Biochemist: Our target is a bacterial 3-ketoacyl-ACP reductase: MGDNYFKNKKVVIIGASGNLGQAYTQAFFQAGAHLFLLGRNMNKLAAFSEDIASNIPICSIDITNETSIKVAVSEVQKWSDNIDIVINATGFDVRKSLLSHSEEEINQTMTINLIGAILVSKHFLPLLKNQKGATIVHSGGFADGRLAFPYYSVDVASRAGLFSFIESMNRELKQEKKKMHLTYFCPNAADTPSEKPYHPVWREMGISISSTNQVIQALLKGIKSRKRVILMGQGTKIFTTLNLLSPAIADYLLLRRYGRILKKYFG

The starting binder is a nanobody: QLQLVESGGGLVQAGGSMRLSCAASGFTDNYWMGWHRQAPGKQRELVAKIRAGVIKYDDSVKGRFTISRDNTKNTVYLQMNSLKVEDTAVYYCAASGYRNLKRFDYWGQGTQVTVSS

The predicted pose of the binder on its target:
Amino acid sequence: MGDNYFKNKKVVIIGASGNLGQAYTQAFFQAGAHLFLLGRNMNKLAAFSEDIASNIPICSIDITNETSIKVAVSEVQKWSDNIDIVINATGFDVRKSLLSHSEEEINQTMTINLIGAILVSKHFLPLLKNQKGATIVHSGGFADGRLAFPYYSVDVASRAGLFSFIESMNRELKQEKKKMHLTYFCPNAADTPSEKPYHPVWREMGISISSTNQVIQALLKGIKSRKRVILMGQGTKIFTTLNLLSPAIADYLLLRRYGRILKKYFG
Amino acid sequence: QLQLVESGGGLVQAGGSMRLSCAASGFTDNYWMGWHRQAPGKQRELVAKIRAGVIKYDDSVKGRFTISRDNTKNTVYLQMNSLKVEDTAVYYCAASGYRNLKRFDYWGQGTQVTVSS
């Protein structure tokens, strides 16, 4: 993947102590990037950073708290005010019927997946290099407004909002003649401990389970290619196009193929 | 204002114990904080350092010295047990900078520790 592309790039990773965040950190480090790691648990973050290399900068961040984000940005600025890549590996996934959601779950989903990502973008953009390839990557969902699965309604709403925010911001950045961009990353179902309980659902749906390495390679390739949207899986593009052209046909095919399965596990 | 202020040094008999304190105003646990010592005629050497929950000791003090940090008081401690005459030195509290976490850029004035036989 271009052995030298990420060498000496300055990369900030939010959610670095999570399963995918740790995998991203290892991959960028092995590619020669200089890292600043952010996460909620300082002890877990410090212990993990020592597993990679001593002396990697760390700081706590709670993306649901704008003051916490500002403090984290200030600490990153002491390290560098000219960064190449920000990876937002945070997210909150709850899958159930609308009537089963608590108000607290709805608020938490929107706050973490949408509002937090917007606030991260707002406060980290000024640190980003004004250079082609410089980007902030936000984690999207496999099912979003383009693959609006039943029993995903609140999750899909947050991810569709994030996707629209990223599209609007990329047009705004172009209008302002900025060279950086925001990236929406839609990983496949991953082979992580947090996803393992849902593997039977994905297998029954015929959805491929990606290795952590496959997710990493998709991300790195997409960043190098300067993609605004990184999608794993070819069927996603076909279905989203069909859904745009004929929602009624898309409804029938999606419900025919997945409706019973999704109701069984999330209904 | 970034400040490192040591206290707790003095005279102690061999085999005794002593606790050094470093008031670390303006330093968060994001940074390495630690203790160095300089014996007469010798180079300054790292004794112990801590960052969040990660602790590292020089081999000469392992098992005898314990570094800890109280984030509520923003204070770093060095508990020194089973002291030896060879531990006699000026002990400095130090903190790393962001641009090079391998290097200690901030230093206190030092506190004398004298271990008598």
């Amino acid at each position: 993947m271009g052995d030298n592309y990420f060498k000496n790039k300055k990369v900030v990773i939010i959610g670095a102590s999570g399963n995918l965040g740790q995998a991203y950190t290892q991959a960028f480090f092995q590619a020669g990037a200089h890292l600043f790691l952010l996460g909620r648990n300082m002890n877990k973050l410090a212990a993990f950073s020592e597993d990679i290399a001593s002396n990697i900068p760390i700081c706590s961040i709670d993306i649901t708290n704008e003051t916490s984000i500002k403090v984290a940005v200030s600490e990153v600025q002491k390290w560098s005010d000219n960064i190449d890549i920000v990876i937002n590996a945070t997210g909150f996934d709850v899958r159930k019927s609308l009537l089963s959601h608590s108000e607290e779950e709805i608020n938490q989903t929107m706050t973490i997946n949408l509002i937090g990502a917007i606030l991260v973008s707002k406060h980290f953009l000024p640190l980003l290099k004004n250079q082609k390839g410089a980007t902030i990557v936000h984690s999207g969902g496999f099912a979003d407004g383009r693959l609006a699965f039943p029993y995903y309604s609140v999750d899909v709403a947050s991810r569709a909002g994030l996707f629209s925010f990223i599209e609007s911001m990329n047009r705004e950045l172009k209008q302002e003649k900025k060279k950086m961009h925001l990236t929406y990353f839609c990983p496949n179902a991953a082979d992580t401990p947090s996803e393992k309980p849902y593997h039977p659902v994905w297998r029954e749906m015929g959805i491929s389970i990606s290795s952590t390495n496959q997710v990493i390679q998709a991300l790195l390739k997409g960043i190098k290619s300067r993609k605004r949207v990184i999608l794993m899986g070819q069927g996603t593009k076909i279905f989203t196009t069909l859904n745009l052209l004929s929602p009624a046909i898309a409804d029938y095919l999606l419900l025919r193929r997945y409706g019973r399965i999704l109701k069984k596990y999330f209904g | 204002q970034l400040q490192l202020v040591e206290s707790g040094g003095g005279l102690v008999q061999a085999g005794g114990s002593m606790r050094l304190s470093c008031a670390a105003s303006g330093f968060t646990d994001n940074y390495w904080m630690g203790w160095h010592r300089q014996a007469p005629g010798k180079q300054r050497e790292l004794v112990a350092k801590i960052r969040a929950g990660v602790i590292k000791y020089d081999d000469s003090v392992k098992g005898r010295f314990t570094i800890s940090r109280d984030n509520t008081k923003n204070t770093v401690y060095l508990q020194m047990n089973s002291l030896k005459v060879e531990d006699t030195a000026v002990y400095y509290c130090a903190a790393s900078g962001y641009r090079n976490l391998k290097r200690f850029d901030y230093w206190g004035q030092g506190t004398q520790v004298t271990v008598s036989s």

How does it sit?

Structural biologist: All structures and binding effects here are computed, not measured, and numbering is sequential along each chain rather than by an antibody scheme. CDR1 meets target I58, C59, E75 and N55. CDR2 lies along the target's helical stretch from M42 to E50, while CDR3 rests against target N55 to P57, E75 and K78.

Biochemist: Binder S96, in CDR3, has no lasting contact with the target. Does S96A compromise binding?

Structural biologist: No, it's a predicted improvement, and this mutant becomes the template. Alanine makes no steady contact either, but binder N30 now meets target M42, binder Y31 hydrogen-bonds to target K78, and binder Y98 reaches target P57. The mutation may act indirectly, by settling the loops.

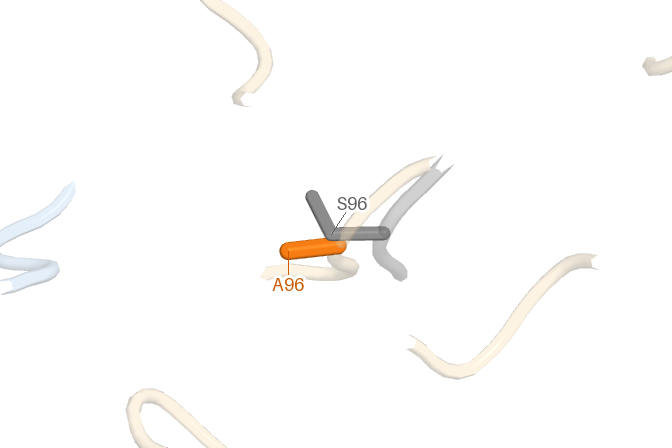
Binder mutation S96A, with the old side chain gray and the new orange; target residues, blue in close-ups, are too distant to appear. In every panel, a dashed line is a polar contact in that particular model; a bond that most other predictions lack is treated as absent in the text.

Biochemist: Can I order A96T, at that same noncontacting position, without worrying about losing binding?

Structural biologist: No, binding is expected to drop. Binder R51 gains a salt bridge to target E50, but binder N30 leaves target M42, and binder Y98 loses target W79 and its hydrogen bond to E75. Threonine's branched side chain probably nudges the loops.

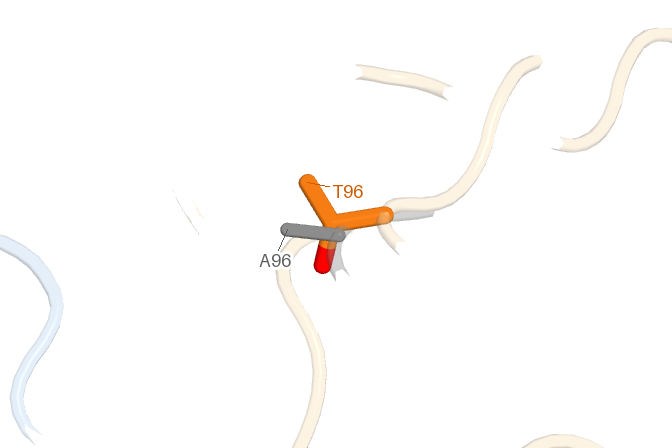
Binder mutation A96T, with no target residue near enough to draw.

Biochemist: Binder G53, in CDR2, hydrogen-bonds to target N43 through its backbone. Would G53D be a step backward?

Structural biologist: No, the prediction is more like standing still, so glycine stays. Aspartate keeps that bond and adds a side-chain hydrogen bond and packing with N43. The cost of pulling water off the carboxylate may cancel the gain.

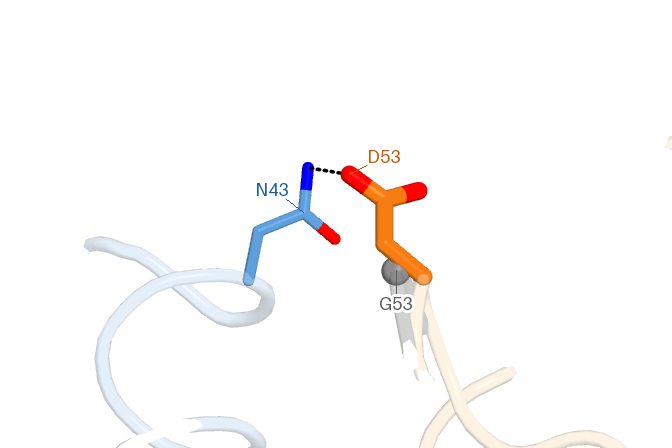
Binder mutation G53D beside target N43.

Biochemist: Binder Y31, in CDR1, hydrogen-bonds to target E75 and K78. Could Y31N cost some grip?

Structural biologist: Yes, the modelled grip loosens greatly, and no reliable bound arrangement emerges. Asparagine can form hydrogen bonds, but is probably too short to reach these partners.

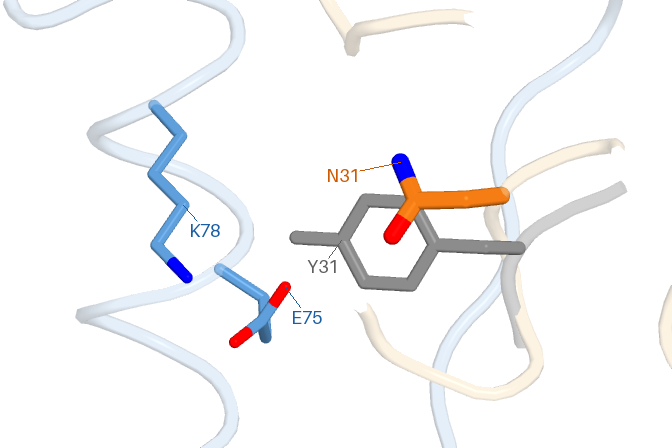
Binder mutation Y31N with target E75 and K78.

Biochemist: Binder N30, in CDR1, touches target M42 and I58, and hydrogen-bonds to E75 and the I58 backbone. Evaluate the effect of N30W on affinity.

Structural biologist: Predicted affinity falls sharply, and the binder's placement becomes uncertain. The bulky indole probably cannot fit so close to the target.

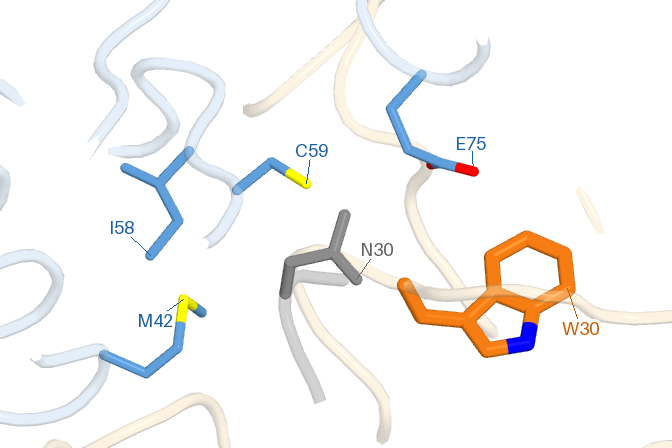
Binder mutation N30W laid onto the template's pose, with target M42, I58, C59 and E75.

Biochemist: Binder R51, in CDR2, lies against target I58 and hydrogen-bonds to target S49 and the I56 backbone. Does R51K compromise binding?

Structural biologist: Yes, severely, according to the prediction, which gives no trustworthy pose. Lysine keeps the charge, so the site seems to need arginine's reach and its flat guanidinium group, which can donate hydrogen bonds to separate partners.

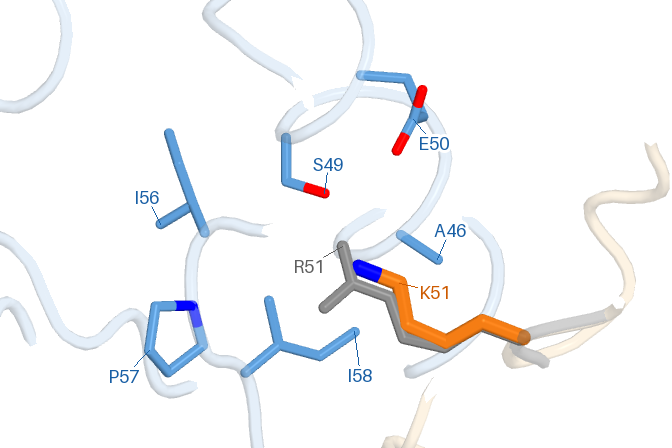
Binder mutation R51K laid onto the template's pose, near target S49, E50, I56 and I58.

Biochemist: Back to binder G53 and its backbone bond to target N43. Can I safely order G53V?

Structural biologist: Yes, binding is expected to hold steady, and the template is unchanged. Valine rests against N43 without the backbone bond, which suggests that this position has room and that the bond is replaceable.

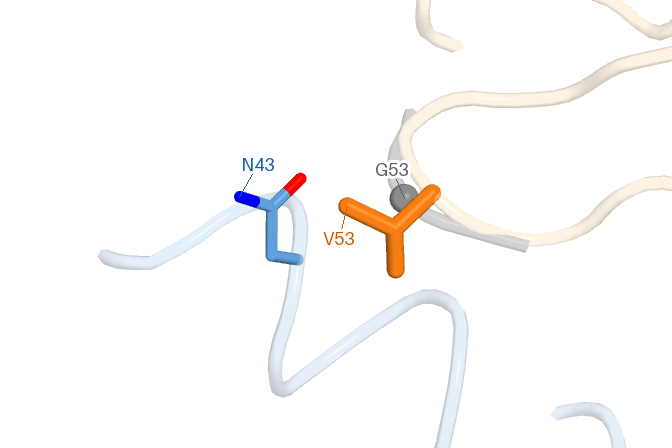
Binder mutation G53V beside target N43.

Biochemist: Would R51V be a step backward, replacing the binder arginine that contacts target S49, I56 and I58?

Structural biologist: Yes, computed binding worsens greatly, with no convincing fit. Valine is short and its side chain cannot hydrogen-bond, so a hydrophobic group alone appears insufficient here.

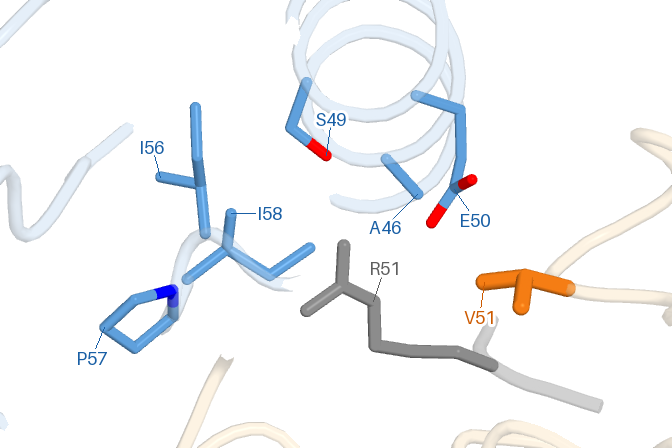
Binder mutation R51V near target S49, E50, I56 and I58.

Biochemist: Binder A52, in CDR2, sits against target M42. Could A52M loosen the grip?

Structural biologist: Yes, the predicted grip is far weaker, and the binder cannot be placed reliably. Alanine's methyl probably fills the available space, so methionine would push the loop off the helix.

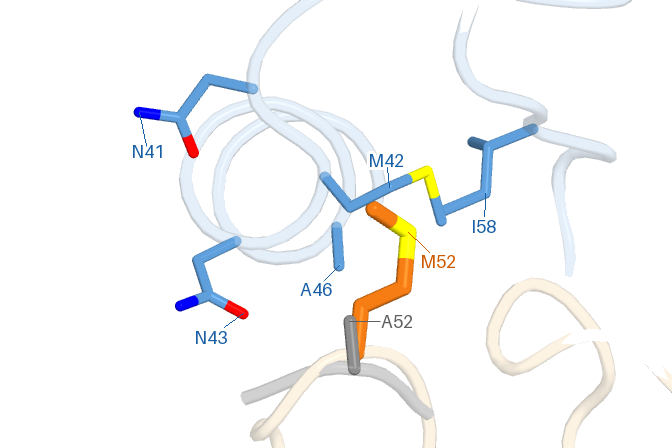
Binder mutation A52M laid onto the template's pose, near target M42, N43, A46 and I58.

Biochemist: Binder Y98, in CDR3, nestles among target F36, P57, E75, K78 and W79, hydrogen-bonding to E75. What does Y98R do to affinity?

Structural biologist: Computed affinity decreases steeply, leaving the pose in doubt. This largely hydrophobic patch probably favors an aromatic ring, and arginine would also bring positive charge near target K78.

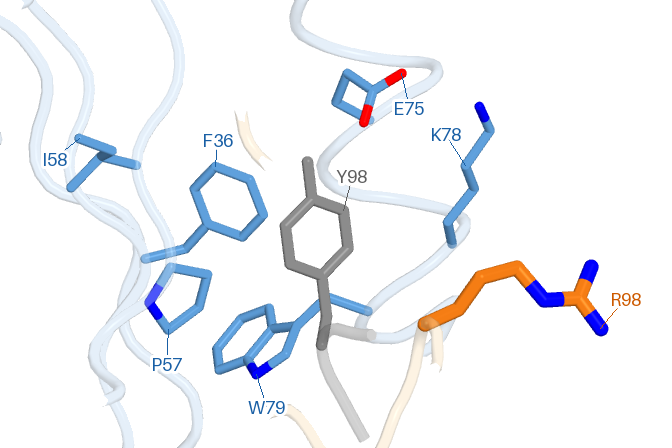
Binder mutation Y98R among target F36, P57, E75, K78 and W79.

Biochemist: Binder D29, in CDR1, only grazes target M42. Does D29P compromise binding relative to the template?

Structural biologist: Yes, the predicted loss is large. Proline grazes M42 too, so the contacts don't explain it. Its constrained backbone and missing amide hydrogen may distort the loop.

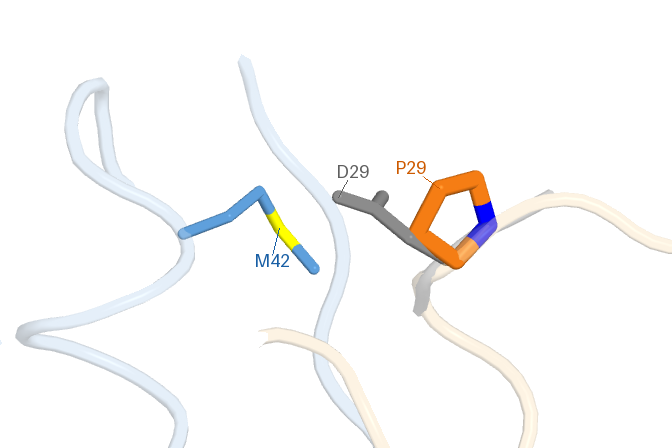
Binder mutation D29P beside target M42.

Biochemist: The template's N30 contacts target M42, I58 and E75. Can I order N30H without risking binding?

Structural biologist: No, binding is predicted to drop. Histidine touches target M42 and C59 and hydrogen-bonds to the S60 backbone, but gives up I58 and E75. Binder R51 also gains a salt bridge to target E50. As with tryptophan, size may be the trouble, though less severely.

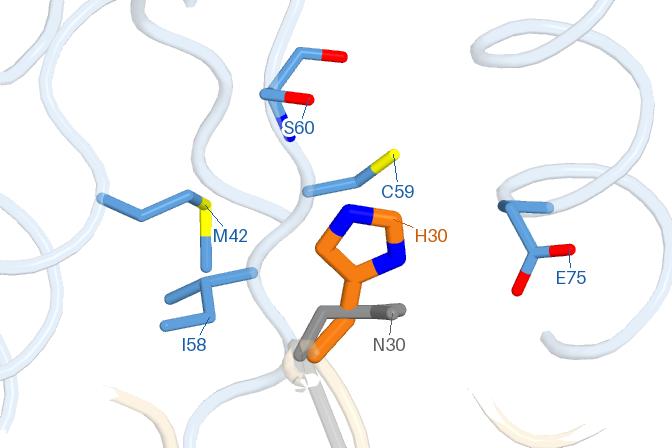
Binder mutation N30H with target M42, I58, C59, S60 and E75.

Biochemist: Would N30G be a step backward? It removes that same side chain from beside target M42, I58 and E75.

Structural biologist: No, it's a predicted step forward, and this mutant becomes the template. Glycine only brushes M42 and I58, and binder Y31 loses its bond to target K78. However, binder T28 now meets target E75, while binder R99 lies against target W79 and forms a salt bridge with D81. Less bulk or a freer backbone may let the loops seat better.

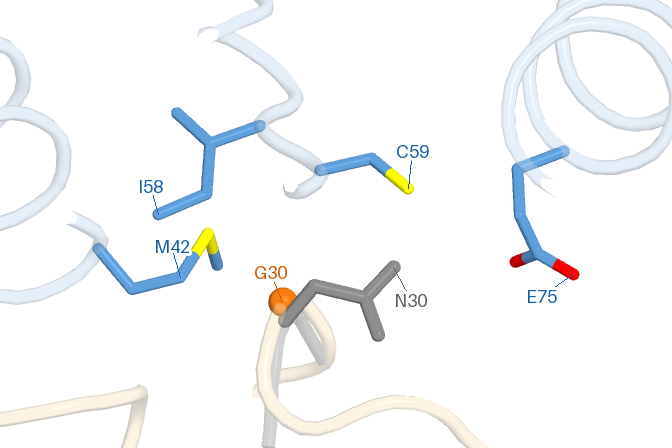
Binder mutation N30G with target M42, I58, C59 and E75.

Biochemist: In this template, binder D29 rests against target M42. Could D29S cost some grip?

Structural biologist: No, the modelled grip stays about as before, and aspartate is retained. Serine only skims M42, suggesting that neither that contact nor the charge contributes much.

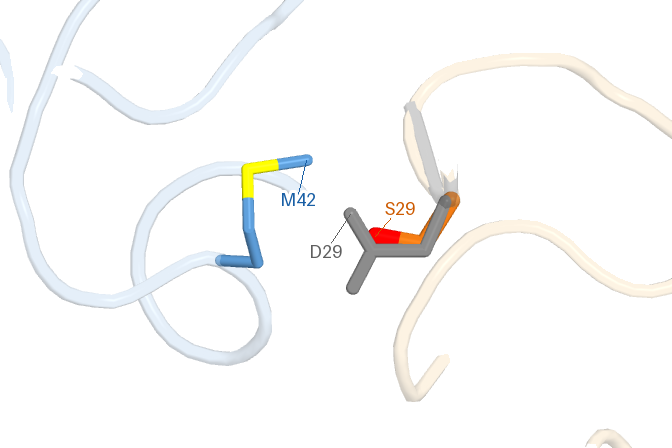
Binder mutation D29S beside target M42.

Biochemist: Which design comes out best overall?

Structural biologist: The one carrying S96A and N30G: QLQLVESGGGLVQAGGSMRLSCAASGFTDGYWMGWHRQAPGKQRELVAKIRAGVIKYDDSVKGRFTISRDNTKNTVYLQMNSLKVEDTAVYYCAAAGYRNLKRFDYWGQGTQVTVSS

It is predicted to bind far better than the start, with moderate confidence in the interface.

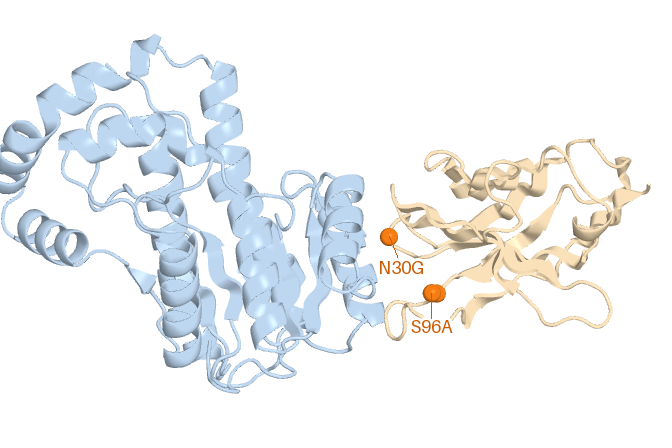
The final complex, with the target pale blue, the binder pale orange, and the changes S96A and N30G as orange spheres.

Biochemist: So what does this target want from a binder?

Structural biologist: The predictions favor an interface carried by binder R51, bonding to target S49 and the I56 backbone; binder Y31, reaching target E75; and binder Y98, setting its ring against target F36, P57 and W79. Around these, they favor small binder residues: glycine at 30 and alanine at 52 and 96. Binder position 53 tolerates aspartate or valine, and 29 tolerates serine.

They argue against bulk at binder positions 30 and 52, threonine at 96, proline at 29, asparagine at 31, arginine at 98, and even a conservative lysine at 51. An added contact does not guarantee better predicted binding, and trimming a side chain can help when its neighbors then fit better.